# Minibinder swaps against Capnocytophaga TonB

The target was the energy transducer TonB from Capnocytophaga.

Target sequence: MKKLLLILLFAITYYNTYSQTDTLFYANVEEKPRFVECKEVAKTQEIQCFKEQMDKIVREYIKSITSQGTCGFIQGRVNVSFCINPDGTTKVLQMKSTDKDWEAVTQSIIESLPPFIPAKQNGKPVVVKMLWPIRFELF

Starting binder: MVYTYFANEKEDPDTGDKIVELEDDGKVTRALKYDKDNDIITIYEFDDDGDYESYTGKRDDTDDIDEDVEILIDLLDLVLN

Backbone model:
């Protein structure tokens, strides 16, 4: 008597199982994630657009936290891995750095990024892993 | 000033060895390939034409390495866990 309900429950469970996706590397994914500002750029420009938007966001963030003039931070480097989720949100995975203060800054930047247009593989949104080396040179 | 390289993680299609690349201005400038079986790295330095020089060494040999190689090793560590 409740066969339609059981079919619907199986479909929901089946759908949820397929919504869990493999994590792909940026270089390997068919459709790379994009900032909204980069939505309409040609594929030949998409990596440059991505990097330009990331650089802009990082510079604006650093400017906002150093708005009182000369920053007390010295030069530093952070290497970060993060993922871009199918819903466009980001999450830091790991970091290696020369200074813990730069790690906190990097975590804040990555986790405050505006939602991305997510990557797609075979027409389906997927998780993409990114590597991002950052140099901080404040003079 | 704050600036970034663009970095990529890849695998050698024949061996499955992890590869980490650094791009600047749309061109790969440096790369690292990790030979898991022997625990050695190969560092590649590319010119504008795509030709390269390379050298091989142990992963923990950090004497006289430049900052880009330090970045590549850090990125490899993030890739390997």
């Amino acid at each position: 008597m409740k066969k339609l309900l059981l079919i619907l429950l199986f479909a929901i469970t089946y759908y949820n199982t397929y919504s869990q996706t493999d994590t792909l590397f940026y270089a390997n994914v068919e459709e790379k994630p994009r900032f909204v500002e980069c939505k309409e750029v040609a594929k030949t420009q998409e990596i440059q657009c991505f990097k330009e938007q990331m650089d802009k966001i990082v510079r604006e963030y650093i400017k906002s936290i150093t708005s009182q003039g000369t920053c007390g931070f010295i030069q530093g480097r952070v290497n970060v891995s993060f993922c871009i989720n199918p819903d466009g949100t980001t999450k830091v995975l790991q970091m290696k750095s020369t200074d813990k203060d730069w790690e906190a800054v990097t975590q804040s930047i990555i986790e405050s990024l505006p939602p991305f247009i997510p990557a797609k593989q075979n027409g389906k949104p997927v998780v993409v892993k990114m590597l991002w080396p950052i140099r901080f040179e404040l003079f | 000033m704050v600036y970034t390289y663009f970095a990529n993680e890849k695998e050698d299609p024949d061996t499955g060895d992890k590869i980490v690349e650094l791009e600047d201005d749309g061109k790969v400038t440096r790369a690292l390939k990790y030979d898991k079986d022997n625990d050695i790295i190969t560092i590649y330095e590319f010119d504008d034409d795509g030709d390269y020089e390379s050298y091989t060494g142990k992963r923990d040999d950090t004497d006289d390495i430049d900052e880009d190689v330090e970045i590549l090793i850090d990125l490899l560590d993030l890739v390997l866990n």

All structures were computed models of the complex, and all binding outcomes were predicted from them rather than measured.

## The binder's helix and N-terminal segment

Step 1 was M1S+L75F+L78I. Loop residue M1 had made a backbone hydrogen bond to target E137. In the helix, L75 had touched target N79 and L131, and L78 target N79, V80 and Q94 through K96. After these swaps, the binder showed a predicted gain in affinity and became the parent sequence. F75 additionally reached target W132 and P133, I78 kept the Q94 through K96 stretch, and S1 met target F139. Broader aromatic packing may have helped, though no swap was isolated.

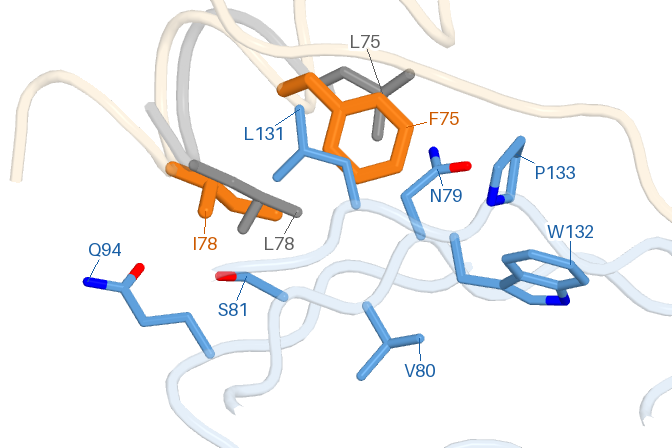
L78I and L75F near target N79, Q94, L131, W132 and P133, with old side chains gray, new ones orange and target residues blue. In every panel, a dashed line is a polar contact in that particular model; the text goes by what most predictions agree on, which may be fewer bonds.

Step 2 was T4S+N8Q+K27I. Loop residue T4 had rested on target W132, P133 and I134, and first-strand N8 on target A27, while K27 had no lasting target contact. The swaps were predicted to leave binding about unchanged, so the parent stayed. S4 traded its packing for a backbone hydrogen bond to target K51, Q8 only grazed the target, and I27 remained uninvolved. Gains and losses may have balanced.

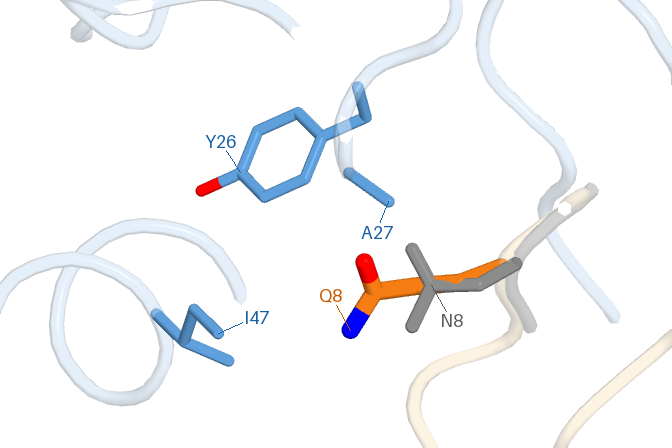
N8Q beside target Y26, A27 and I47.

Step 3 was Y5H+E9Y+E70D. Loop residue Y5 had brushed target K51 and P133, while strand residue E9 and helix residue E70 had formed salt bridges with target K129 and R77, respectively. The variant bound about equally well in the model and was not kept. Both bridges disappeared, but Y9 stayed against target F25 and added a backbone hydrogen bond to target N28, perhaps compensating.

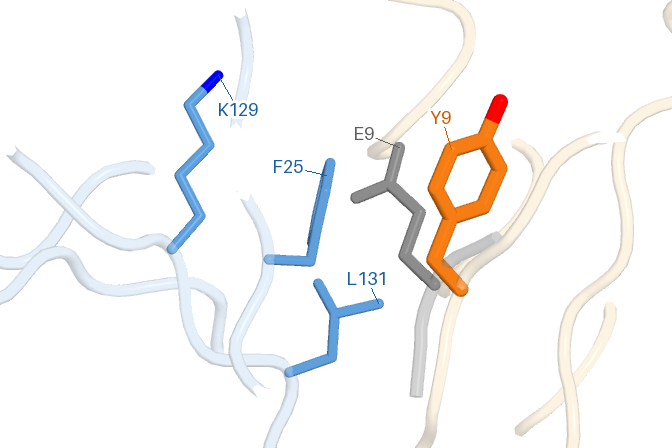
E9Y with target F25, K129 and L131.

Step 4 was D74N+I78V+V79N, near the helix's end. D74 had bridged to target R77 and hydrogen-bonded to target N79, I78 had covered target Q94 through K96, and V79 had touched target L131. Predicted engagement faded sharply, and the variant was dropped. No reliable placement emerged, so new contacts could not be read. Losing a charge and some hydrophobic surface together was a plausible cause.

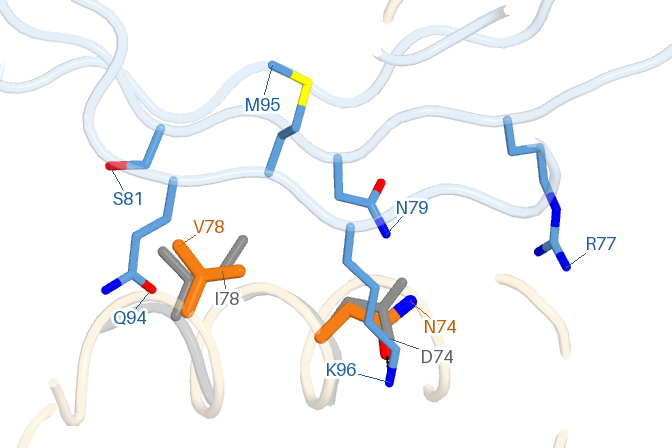
I78V and D74N near target R77, N79, Q94 and K96.

Step 5 was V2I+E45K. Loop residue V2 had leaned on target V58 and F136, while E45, on the fourth strand, had no stable target partner. With these swaps built in, the target was predicted to find an essentially unchanged partner, and the parent stood. I2 kept the same neighbors and K45 gained none, consistent with a conservative change and one outside the interface.

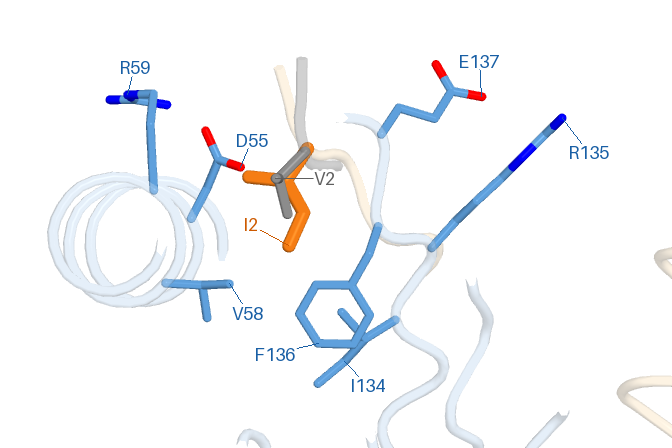
V2I beside target V58, R59 and F136.

Step 6 was V2I+Y3R+N8Q. V2 had touched target V58 and F136, and N8 target A27, while Y3 had hydrogen-bonded to target R135 and lain against it and E137. The modeled interaction was largely unaffected, and the swaps were not retained. I2 met target V58 and R59, while R3 and Q8 made only glancing contacts. The contacts did not explain why losing the tyrosine's bonds cost so little.

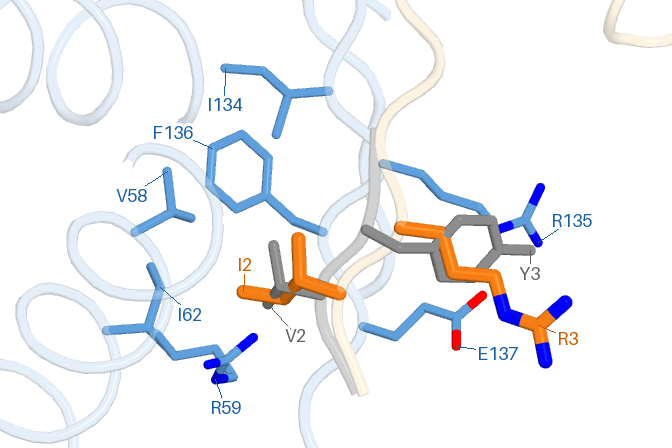
V2I and Y3R near target V58, R59, R135 and E137.

## Along the target's strands

Step 7 was V20Y+E70N+I71V. Second-strand V20 had skimmed target L131, E70 had paired with target R77, and helix residue I71 had sat against target R77, N79 and P133. After the swaps, the binder showed a large predicted loss in affinity and was discarded. Y20 settled against target L131, but N70 lost the salt bridge and V71 no longer reached target R77. Since step 3 had tolerated losing that bridge, the shorter V71 or bulky Y20 may have contributed.

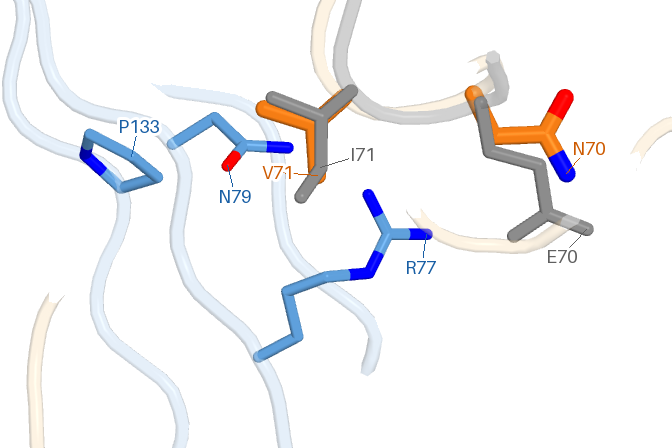
I71V and E70N with target R77, N79 and P133.

Step 8 was Y5G+A7L+E11P. Y5 had lightly touched target K51 and P133. On the first strand, A7 had fitted against target L131 and P133, and E11 against target F25. The swaps were predicted to weaken binding greatly and were dropped. G5 gained a backbone hydrogen bond to target P133 and L7 kept alanine's partners, but P11 lost contact and E9 lost its bridge to target K129. Proline, lacking a backbone NH, may have disturbed the strand, or leucine may have crowded it.

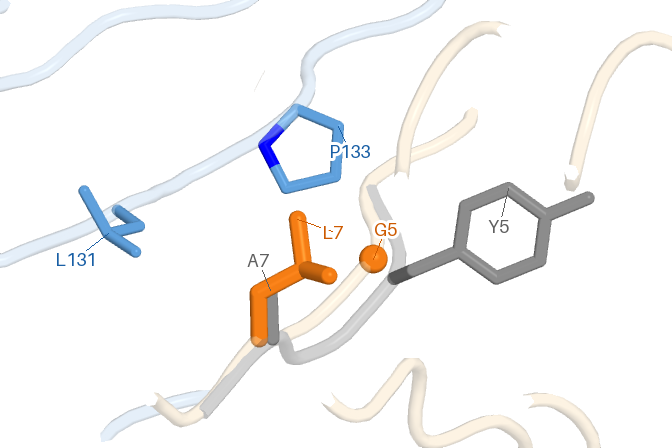
A7L and Y5G near target L131 and P133, with the old binder overlaid on the new pose.

Step 9 was S1L+D74Q+F75W. S1 had touched target F139, D74 had engaged target R77, N79 and K96, and F75 had spanned target N79 and L131 through P133. The variant bound far worse in the model and was set aside. The binder shifted, with W75 lying on target M130 and L131. Q74 still hydrogen-bonded to target N79 but lacked the salt bridge, and L1 bonded to target E137 through the backbone. The larger indole may not have fitted phenylalanine's site.

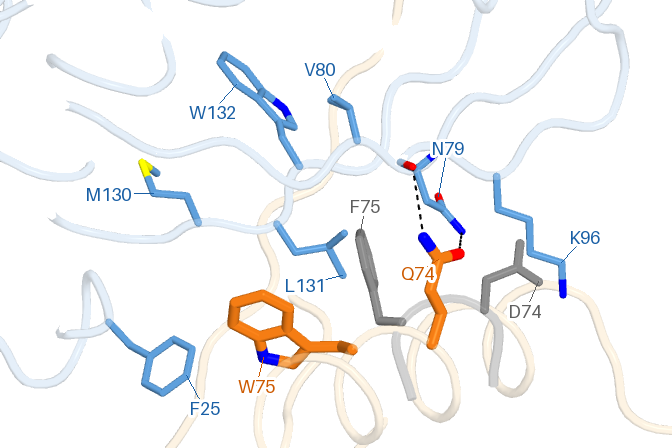
F75W and D74Q near target N79, K96, M130 and L131.

## Around target W132

Step 10 was S1Y+F6L+E9D. S1 had met target F139, strand residue F6 had nestled among target Y26, I47, F50, K51, M130 and W132, and E9 had bridged to target K129. Computed engagement faded, and the parent remained. L6 retained only target Y26 and K51, D9 lost the bridge, and Y1 found target R59 and E137. The smaller side chains at binder positions 6 and 9 probably lacked reach.

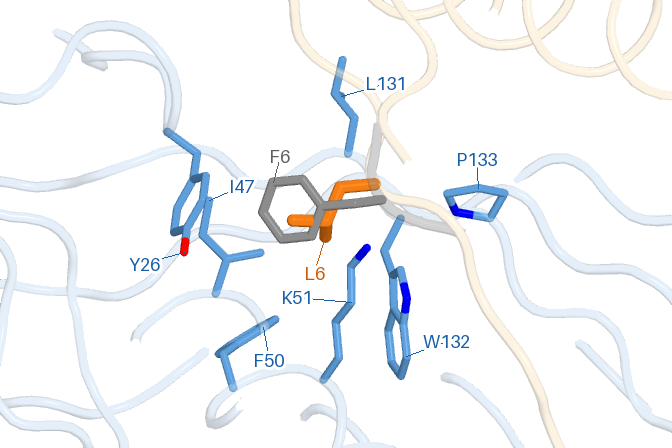
F6L among target Y26, I47, F50, K51 and W132.

Step 11 was Y3R+E11V+F75L. Y3 had engaged target R135 and E137, E11 target F25, and F75 target N79 and L131 through P133. With these swaps, the target was predicted to find a looser partner, so they were not kept. V11 still touched target F25, R3 brought a like charge close to target R135, and L75 lost target W132 and P133. Repulsion and reduced packing could both have mattered, although step 6 had tolerated Y3R.

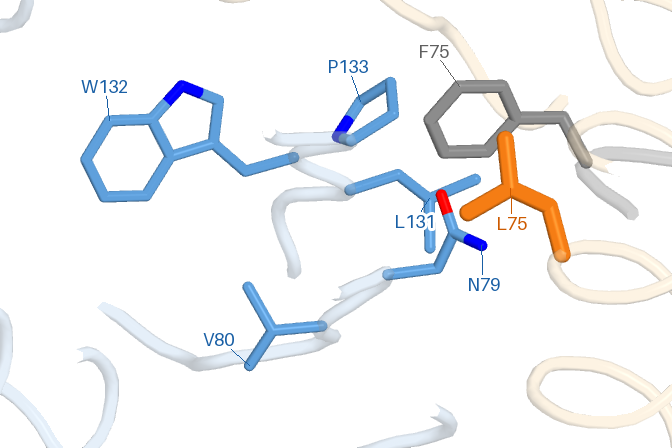
F75L beside target N79, L131, W132 and P133.

Step 12 was F6Y+N8Q. F6 had occupied the largely hydrophobic patch around target Y26, I47, F50 and W132, and N8 had touched target A27. The predicted interaction benefited, and this variant became the parent sequence. Y6 rested on target I47 and W132, while Q8 only skimmed the surface. Elsewhere, Y3 gained a backbone hydrogen bond to target K51 and D74 lost its bridge to target R77. The contacts did not readily explain the gain. N8Q had appeared in the neutral steps 2 and 6, which hinted at the tyrosine without isolating it.

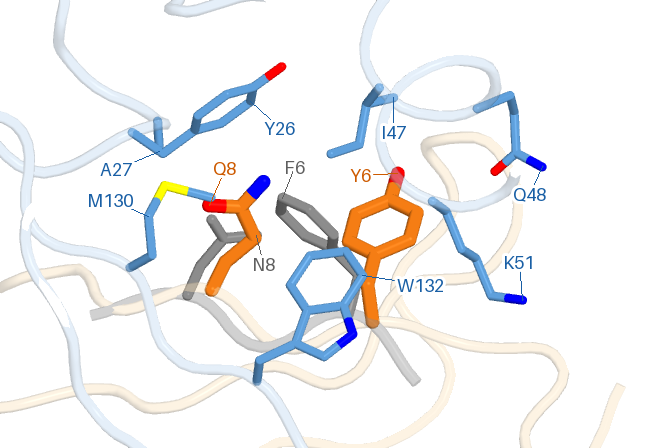
F6Y and N8Q near target Y26, A27, I47, K51 and W132.

## The helix face opposite target R77, N79 and K96

Step 13 was E70D+F75W. E70 had paired with target R77, and F75 had covered target N79 and L131 through P133. After the swaps, predicted affinity fell far below that of the new parent, which stayed. The binder could not be placed with confidence. As in step 9, tryptophan may have been too bulky, though the shorter acid could also have contributed.

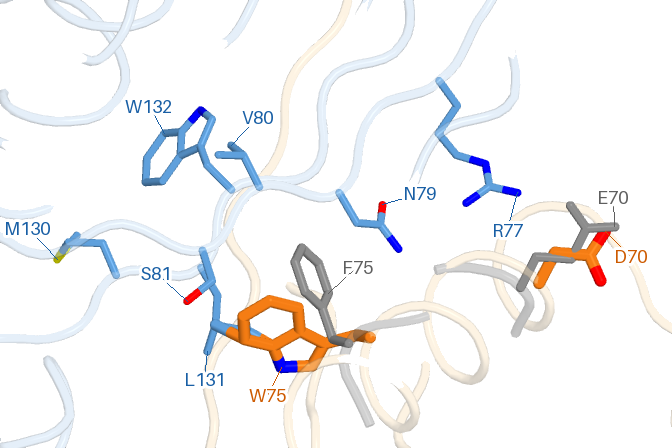
F75W and E70D near target R77, N79, L131 and W132.

Step 14 was D25E+E67D+F75K. Loop residue D25 had grazed target Q48, helix residue E67 had bridged target R77 and R135, and F75 had lain across target L131 through P133. The swaps were predicted to weaken binding severely and were discarded. No dependable complex resulted. Lysine probably suited the nonpolar patch poorly, and aspartate may have fallen short of the arginines.

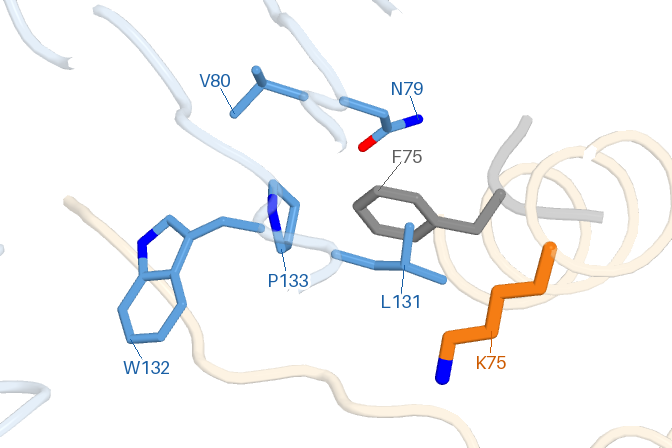
F75K with target N79, L131, W132 and P133.

Step 15 was A7F+D25T+D74F. A7 had touched target L131, D25 had brushed target Q48, and D74 had hydrogen-bonded to target N79 beside K96. This variant was expected to bind far worse and was dropped. Its position on the target was uncertain. Large rings in place of a small residue and a polar one may have caused crowding.

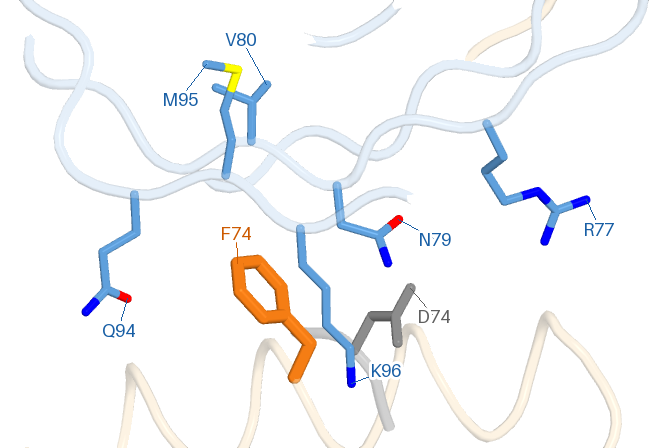
D74F near target R77, N79 and K96.

Step 16 was K10F+D74G+D77N. Strand residue K10 had rested on target A27, D74 had engaged target N79 and K96, and D77 had formed a salt bridge with that lysine. Predicted engagement faded steeply, leaving the parent in place. All three new residues made only faint contact. Removing both acids likely cost the helix its match to this basic surface, and glycine may also have loosened the helix itself.

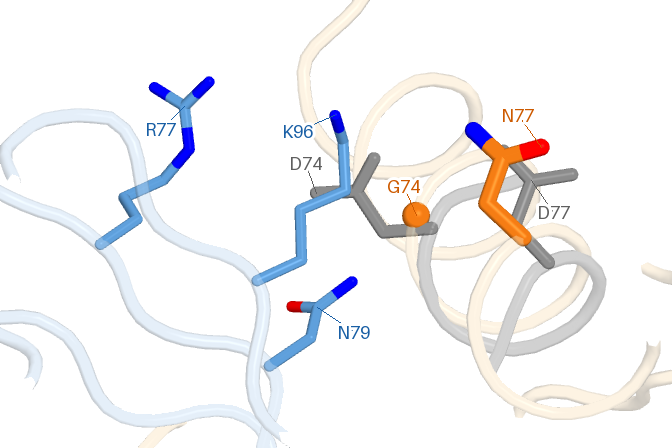
D74G and D77N opposite target R77, N79 and K96.

## The binder's N-terminal loop and first strand

Step 17 was V2R+Q8S. V2 had only brushed target R135, and Q8 target Y26, A27 and L131. The modeled interaction suffered greatly, and the swaps were rejected. Both new residues remained marginal contacts, while Y3 lost its hold on target K51 and P133. An arginine near target R135 might have unsettled the loop, but the contacts did not account for so large a loss.

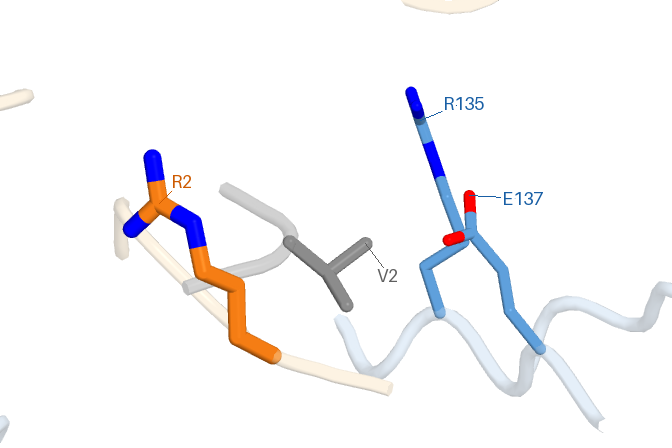
V2R beside target R135 and E137.

## The whole interface

The best design came from step 12 and carried M1S+F6Y+N8Q+L75F+L78I. It was predicted to bind far better than the start, with a confidently modeled interface.

Final binder: SVYTYYAQEKEDPDTGDKIVELEDDGKVTRALKYDKDNDIITIYEFDDDGDYESYTGKRDDTDDIDEDVEILIDFLDIVLN

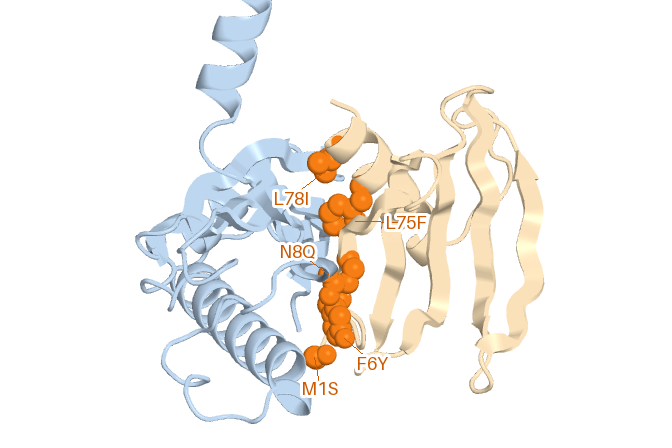
The final complex, with the target pale blue, the binder pale orange and side chains differing from the start as orange spheres.

The predictions favored a helix combining hydrophobic packing with acidic side chains. Binder I71, F75, I78 and V79 covered the target's strands, with phenylalanine at 75 reaching target L131, W132 and P133. Binder E67, E70 and D77 paired with target R77, R135 and K96, while D74 hydrogen-bonded to target N79. On the binder's first strand, the models favored an aromatic ring at 6 against target I47 and W132, a small alanine at 7, and a side chain at 9 longer than aspartate.

Because swaps came in groups, the cautions remained inferences. Predicted losses accompanied tryptophan, lysine or a return to leucine at binder position 75, every replacement of D74, smaller residues at 6 or 71, bulk at 7, proline at 11 and arginine at 2. Overall, the models preferred closely fitting nonpolar side chains bordered by acids facing the target's basic residues.